Biochemist: The target is a ketopantoate reductase C-terminal domain-containing protein from Pseudomonadota.

Target sequence: MNSARCPFEKVILGAYAGCGKAQRSFIAERMEVDCTSDIALNNCLMLIKLVRENARFALKVTDTTERLPFGKEMKIMAGGLAGLKSVIRRQMEKQPGQADIRDIHDLVQEAQATFGSLTVLPYPEIMKSVAAFRLRKRGRAS

Starting minibinder: SRAIRRLIRRLTAEFQAAKRSGNADAMRDILSELYELGEDNPEADRVANRLFNEYPAFKERQRRQ

A model of the two together, with the target as the first chain:
């Protein structure tokens, strides 16, 4: 039943991004996110694999058997998407905008259209964004 | 250290207070502080993971009402 689970579920549930293919379920007091498109799911599975591989290398993760802290996984996923949006906008000569990612599916499609394939994305530039990504938004004064 | 454990307890209490007052944005902000602490602190990581599960469930219950 749930082989269709969104690989960016935590990013969506944490309000770092949205997706037009996301289907939310509230079962037994727990939110889950499934994907309504097999094609979108397969693309997102490829993207997250590549982002994770590049992030572990770029961040010099020395213990490959150790599970990463929740916050680091969130930073890799959300920061990777933000970095992807940034490199697409630069390629299209647009001004840097907010890192607001309203639709992960649209972002992934735009990446494929812009660069030709997910395997050839400028991961070194994306990883700079991962490394700089702040999970904590600037708090209000108070 | 003792200081970090006290901070984790304070953030947890603030999260629950935000939940009681219906302030989902504050819950998310407090969670994000715990995420960053948890990068280097296993206790903060465990607390962040646990409280993360409460946040989207709370937002959904709030939406349905």
């Amino acid at each position: 039943m749930n082989s269709a689970r969104c690989p960016f579920e935590k990013v969506i549930l944490g309000a770092y991004a949205g997706c037009g293919k996301a289907q939310r379920s509230f079962i037994a007091e727990r939110m889950e996110v499934d994907c309504t498109s097999d094609i979108a799911l397969n693309n997102c599975l490829m993207l997250i694999k590549l982002v994770r591989e590049n992030a572990r290398f770029a961040l010099k993760v020395t213990d490959t058997t150790e599970r990463l802290p929740f916050g680091k996984e969130m930073k890799i996923m959300a920061g990777g998407l933000a970095g992807l949006k940034s490199v697409i906008r630069r390629q299209m000569e647009k001004q840097p905008g907010q890192a607001d990612i309203r639709d992960i599916h649209d972002l992934v499609q735009e990446a494929q259209a812009t660069f030709g394939s997910l395997t050839v994305l400028p991961y070194p530039e994306i990883m700079k964004s991962v490394a700089a990504f702040r999970l904590r938004k600037r708090g209000r004064a108070s | 250290s003792r200081a970090i454990r006290r901070l984790i307890r304070r953030l947890t209490a603030e999260f629950q207070a935000a939940k009681r007052s219906g302030n989902a944005d504050a819950m998310r902000d407090i969670l994000s502080e715990l995420y960053e602490l948890g990068e280097d602190n296993p206790e903060a990581d465990r607390v962040a993971n646990r409280l993360f599960n409460e946040y989207p469930a709370f937002k959904e219950r709030q939406r349905r009402q």

Structural biologist: Every structure and outcome here is computed, and none rests on a measured affinity.

Biochemist: Would R28F with E39I, both in the binder's second helix, help or hurt the predicted interaction?

Structural biologist: Hurt, badly. The binder's Arg28 hydrogen-bonds to the backbone of target Gly14 and Ala15, and its Glu39 lies against target Lys72. Phenylalanine cannot donate those bonds, and isoleucine removes a charge beside a lysine. Either could matter, but the variant has no reliable placement to inspect. We keep the starting design.

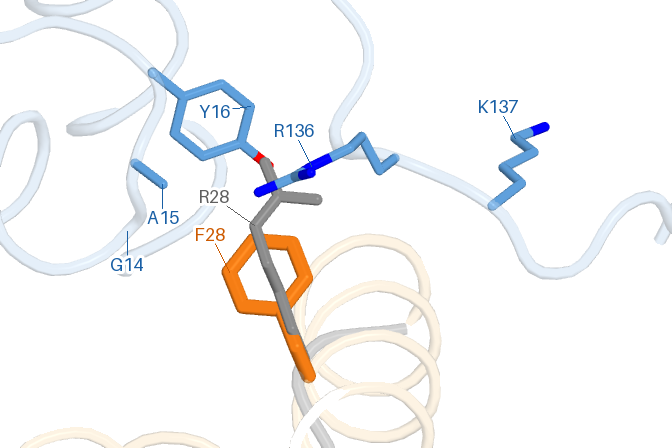
R28F near target Gly14, Ala15 and Lys137, with the old side chain gray, the new one orange and target residues blue. Only one of the repeated predictions is pictured each time, with dashes for its possible hydrogen bonds; the description keeps to bonds found in a majority of the models.

Biochemist: Would the D29E, E33D variant be predicted to bind less well than the starting design?

Structural biologist: No, better. In helix 2, Asp29 has no steady partner, whereas the longer Glu29 forms a salt bridge with target Arg136. Position 33 goes from simply touching that arginine to bridging with it too. Charge pairing plausibly explains their joint gain, and this becomes the current lead.

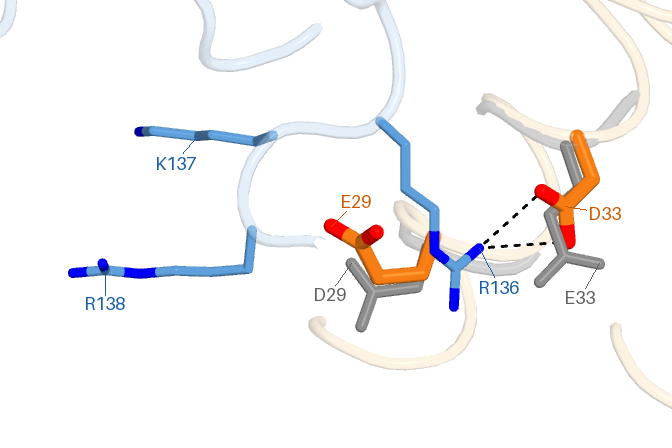
D29E and E33D beside target Arg136, Lys137 and Arg138.

Biochemist: Do Y35E and D45F leave predicted binding intact?

Structural biologist: No, they severely impair it, leaving no dependable model of the complex. Binder Tyr35 nestles against target Phe70, Gly71, Met74 and Leu135, a greasy patch that probably suits glutamate poorly. In helix 3, phenylalanine also cannot reproduce Asp45's hydrogen bond to the target's Phe70 backbone.

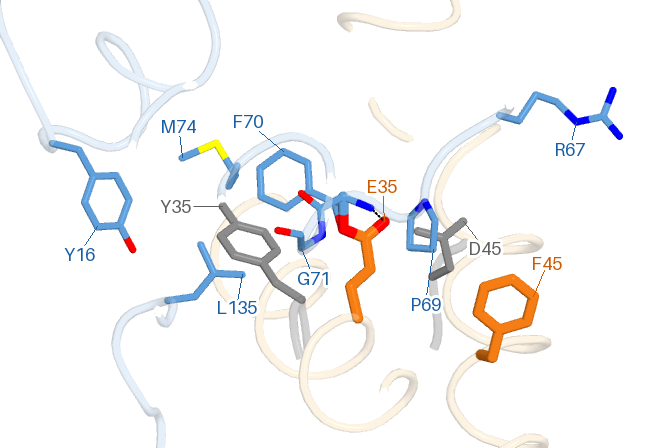
Y35E and D45F around target Pro69, Phe70, Met74 and Leu135.

Biochemist: I'm tempted to skip D33E with E60M. Would I miss a better predicted binder?

Structural biologist: No, predicted binding falls sharply. Binder Glu33 still bridges to target Arg136 and adds Arg140, while Met60 in helix 3 touches target Phe26 and Met31 just as glutamate does. Binder Arg28 loses its bond to target Gly14, but the mutated residues' own contacts don't explain the drop.

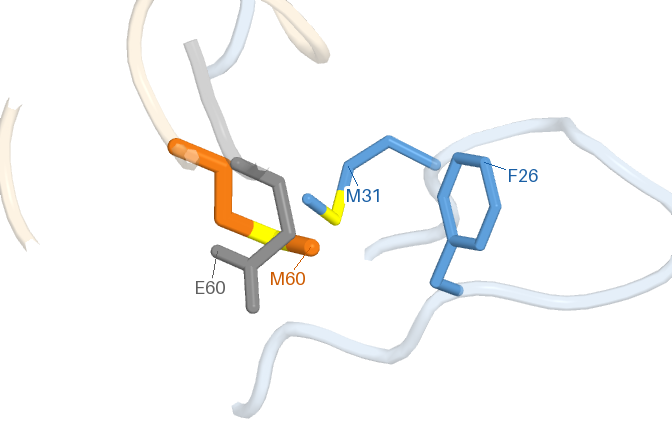
E60M beside target Phe26 and Met31.

Biochemist: Would S32D with D33E help or hurt in the model?

Structural biologist: Hurt, considerably. In helix 2, Asp32 keeps serine's contacts with target Leu135 and Arg136, but Glu33 only grazes that arginine, losing the salt bridge. Neighboring acids may interfere with each other, so extra negative charge need not help beside a basic loop.

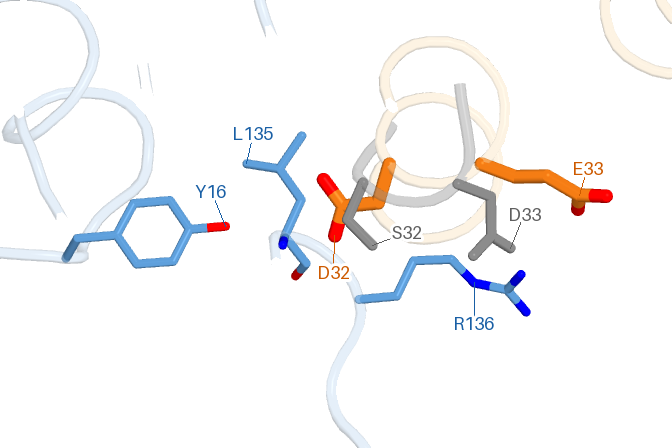
S32D and D33E near target Leu135 and Arg136.

Biochemist: Would A57L with R64Y, in helix 3, be expected to bind less well than the current lead?

Structural biologist: Yes, less well. Alanine at 57 touches only target Phe26, and leucine extends to target Glu29, Arg30 and Met31. However, Tyr64 gives up arginine's contact with that phenylalanine, and binder Glu60 loses it too. Those losses may outweigh the added surface.

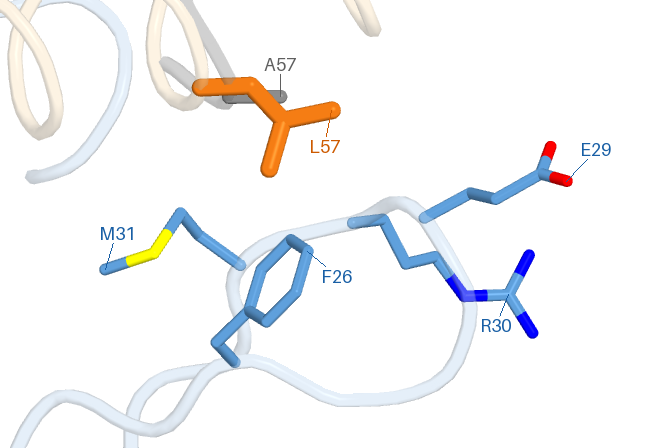
A57L against target Phe26, Glu29, Arg30 and Met31.

Biochemist: Does predicted binding survive E36D with R64L?

Structural biologist: It weakens. In helix 2, Glu36 only skims target Arg134 through Arg136, and Asp36 similarly skims Lys75 and Leu135. Binder Leu64 loses target Phe26, as tyrosine did. Arginine's long reach may be useful there, though neither replacement comes alone.

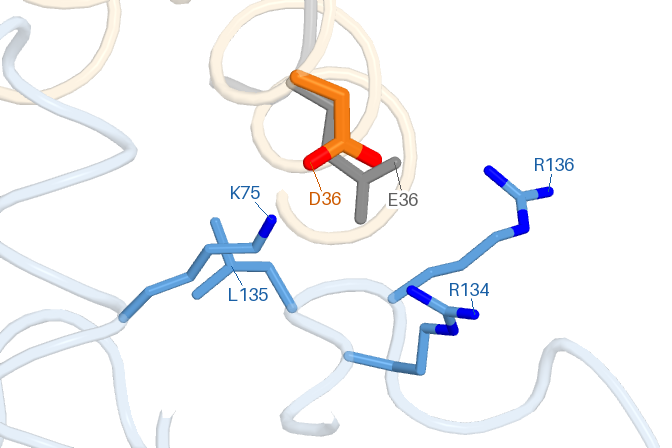
E36D near target Lys75, Arg134, Leu135 and Arg136.

Biochemist: Would dropping R28L with F52W mean missing a better predicted binder?

Structural biologist: No, it is computed to be far worse, with no trustworthy binding position. Leucine cannot supply binder Arg28's hydrogen bond to target Gly14. In helix 3, Phe52 fits among target Lys10, Leu13, Gly14 and Phe70, where tryptophan may be too bulky.

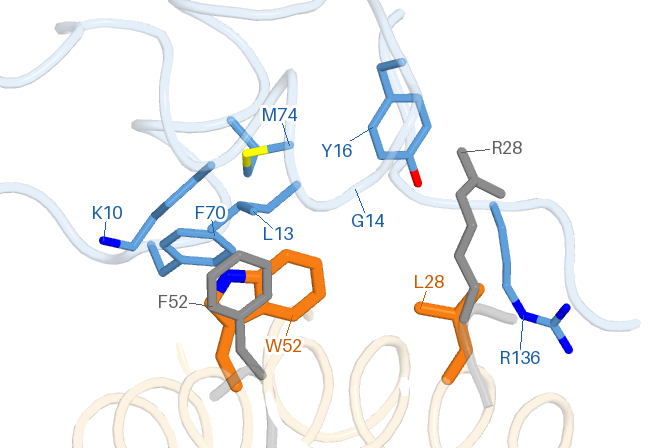
F52W and R28L around target Leu13, Gly14, Tyr16 and Phe70.

Biochemist: Are E39M and D45I predicted to help or hurt?

Structural biologist: Hurt, heavily, and the docking becomes uncertain. In the current lead, Glu39 touches target Lys72 and pairs with Lys75, while Asp45 bonds to the target's Phe70 backbone. Hydrophobic replacements can make neither polar interaction, a likely cost.

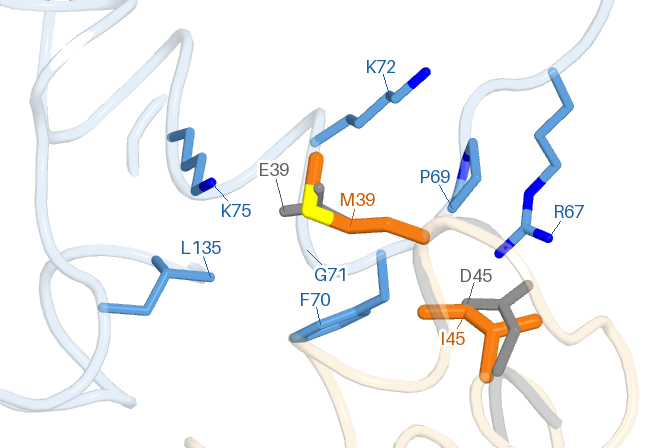
E39M and D45I, laid onto the earlier design's pose, near target Phe70, Lys72 and Lys75.

Biochemist: Would P56A be expected to bind less well than the current lead?

Structural biologist: No, better, so it becomes the current lead. Binder Ala56 touches target Leu13 and Met31 just as proline does, so local contacts don't explain the gain. Alanine restores a backbone NH and generally favors helices, which may let helix 3 sit more comfortably.

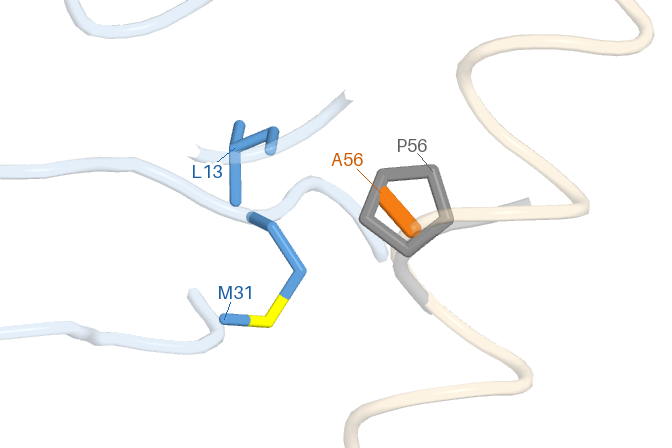
P56A beside target Leu13 and Met31.

Biochemist: Do E36D and A56I leave binding intact in the prediction?

Structural biologist: No, it suffers greatly, although binder Asp36 gains a salt bridge to target Lys75. Ile56 keeps alanine's partners, but neighboring Tyr55 loses contact with target Gly14. The branched side chain may crowd this spot, though E36D could share the blame.

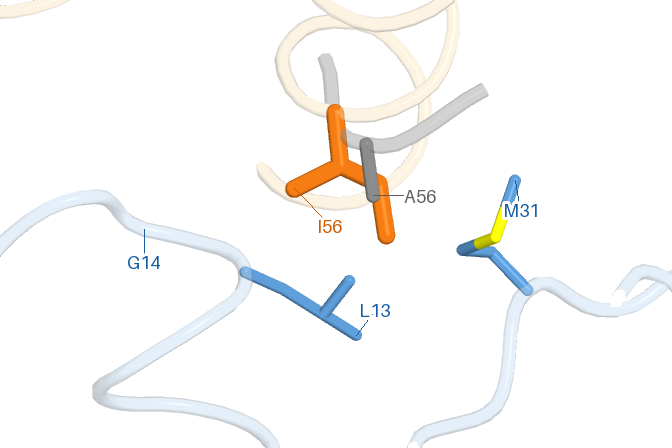
A56I near target Leu13, Gly14 and Met31.

Biochemist: Suppose I leave out R28L with E60P. Do I lose a better predicted binder?

Structural biologist: No, expected binding declines steeply. Binder Leu28 keeps contact with target Lys137 but loses Tyr16 and the bonds to the Gly14 and Ala15 backbone. Binder Pro60 trades target Met31 for a faint brush with Arg24 and may distort helix 3.

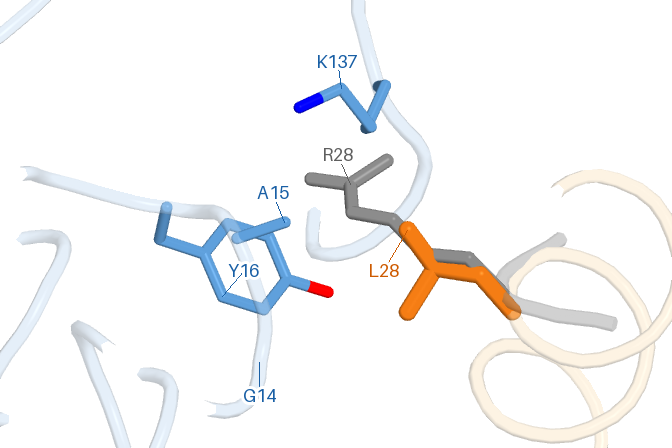
R28L near target Gly14, Ala15, Tyr16 and Lys137.

Biochemist: Would N49R with A57I, both in helix 3, help or hurt the modelled interaction?

Structural biologist: Help, and both carry forward into the current lead. Arg49 keeps asparagine's contact with target Phe70 and reaches the Leu68 backbone for a hydrogen bond, despite the like charge of target Arg67 nearby. Ile57 meets target Phe26, as alanine does, and binder Asn53 gains a bond to the target's Glu29 backbone. The new bonds may account for the pair's advantage.

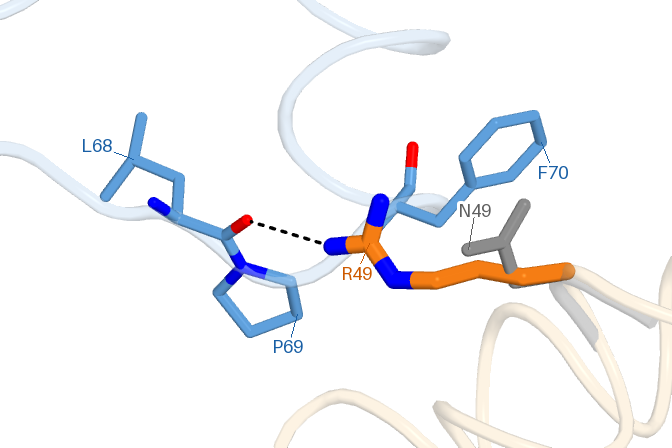
N49R beside target Leu68, Pro69 and Phe70.

Biochemist: Would R28N with F52R be predicted to bind less well than that?

Structural biologist: Yes. Binder Asn28 preserves the bond to target Gly14 but no longer lies against Tyr16 or Lys137. Binder Arg52 keeps target Leu13 and Phe70 while losing Lys10 and Met74. Both seem to fill their sites less well, and binder Glu29 also loses its bridge to target Arg136.

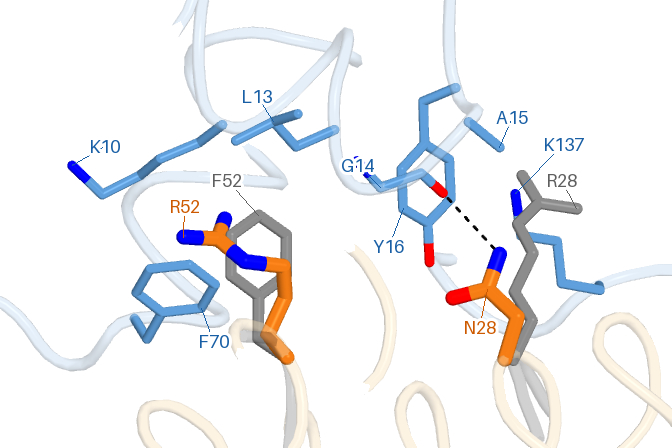
F52R and R28N around target Lys10, Leu13, Gly14, Tyr16 and Phe70.

Biochemist: Do R28F, S32E, F52H and Y55F together preserve predicted binding?

Structural biologist: No, they greatly impair it. Binder Phe28 touches target Tyr16 but loses the Gly14 bond, and His52 loses target Met74. Binder Phe55 gives up tyrosine's contacts with target Gly14 and Ala15, while Glu32 keeps serine's partners. A looser hold around target Gly14 is one possible cause.

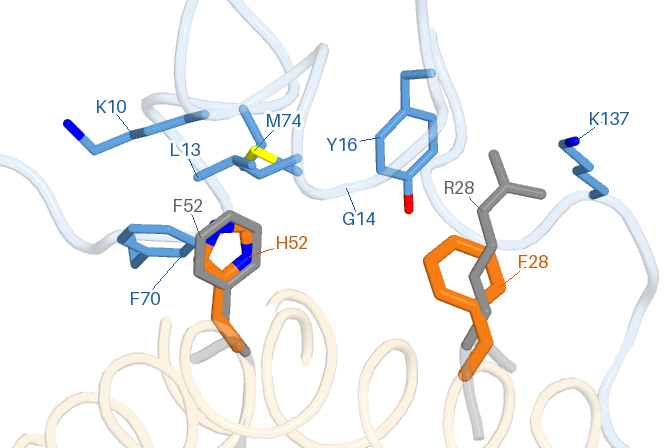
F52H and R28F around target Leu13, Gly14, Tyr16, Phe70 and Met74.

Biochemist: If I pass over E29A with F52H, am I missing a better predicted binder?

Structural biologist: No, computed binding declines. Binder Ala29 forfeits the salt bridge to target Arg136 and the bond to the Lys137 backbone. Binder His52 retains target Lys10, Leu13 and Phe70 but loses Met74, and adds no hydrogen bond in compensation.

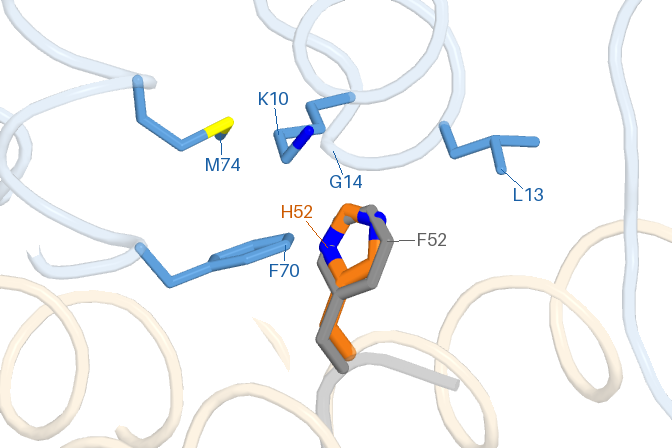
F52H among target Lys10, Leu13, Gly14, Phe70 and Met74.

Biochemist: Would E29D with Y55S help or hurt predicted binding?

Structural biologist: Hurt. The shorter binder Asp29 still touches target Arg136, but without the salt bridge. Ser55 appears too small to cover target Gly14 and Ala15 as tyrosine does, and binder Arg28 loses its bond to that glycine.

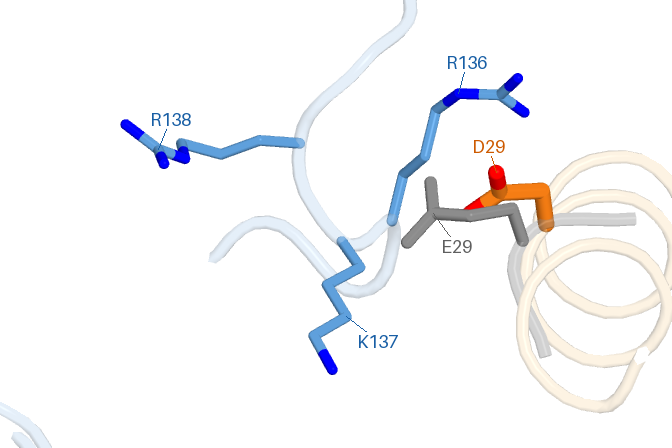
E29D beside target Arg136, Lys137 and Arg138.

Biochemist: Would a variant with R28H, E29A, Y35M and F52H be expected to bind less well than the current lead?

Structural biologist: No, better, and all four are kept. Binder His28 retains the bond to target Gly14 and the contacts with Tyr16 and Lys137, without arginine's like charge beside the lysine. Flexible Met35 adds target Tyr16 and Met74 to tyrosine's contacts. Binder His52 now bonds to the target's Lys10 and Gly14 backbone, while Ala29 again gives up its salt bridge. Since E29A with F52H loses on its own, adding R28H and Y35M turns the result around, though I can't divide the credit between them.

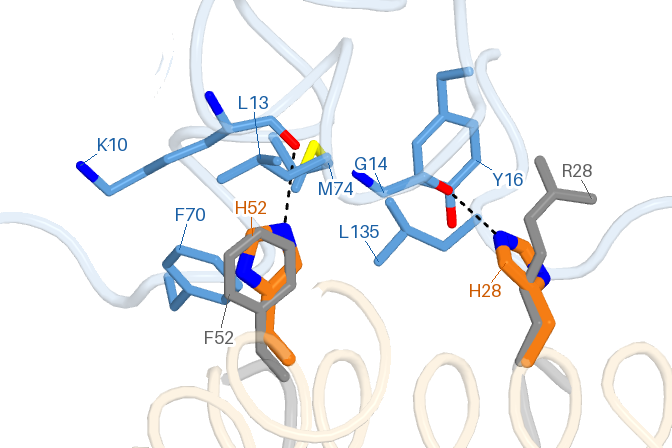
F52H and R28H around target Lys10, Leu13, Gly14, Tyr16 and Phe70.

Biochemist: Which design comes out best overall?

Structural biologist: That one, predicted to bind far better than the start, with a confidently modelled interface. It carries R28H, D29A, E33D, Y35M, N49R, F52H, P56A and A57I.

Final sequence: SRAIRRLIRRLTAEFQAAKRSGNADAMHAILSDLMELGEDNPEADRVARRLHNEYAIFKERQRRQ

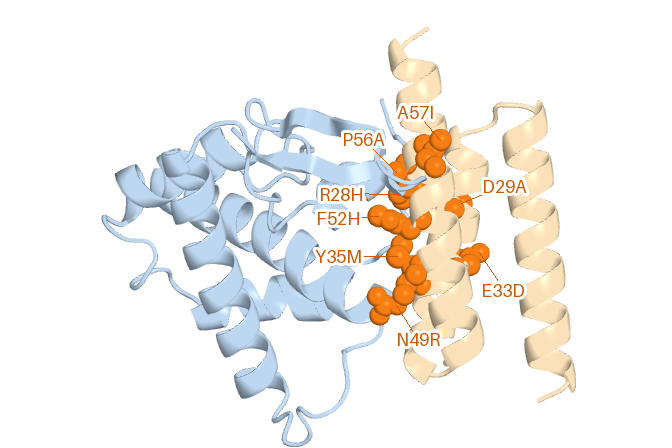
The final complex, with the target pale blue, the binder pale orange and side chains that differ from the start as orange spheres.

Biochemist: So what does this target want from a binder?

Structural biologist: The predictions favor hydrogen bonds to its exposed backbone, surrounded by snug nonpolar contact. Binder position 28 does best with a donor that reaches target Gly14 and also lies against Tyr16, as histidine or arginine can. Binder Asp45 and Arg49 bond to the target's Leu68 to Phe70 loop. Position 52 suits a modest ring, with histidine favored only alongside His28 and Met35.

For nonpolar contact, they favor binder Met35 against target Phe70, Met74 and Leu135, Tyr55 over target Gly14, a small Ala56 by target Leu13, and Ile57 on target Phe26. Acids belong at binder 33, facing target Arg136, and at 36 and 39, facing Lys75. The salt bridge from binder 29 is dispensable in the final combination.

They disfavor hydrophobic replacements at binder 28, 39 and 45, acids at 32 and 35, tryptophan or arginine at 52, and proline or isoleucine at 56. Only P56A is assessed alone, so most of these preferences are inferred from mutations made together.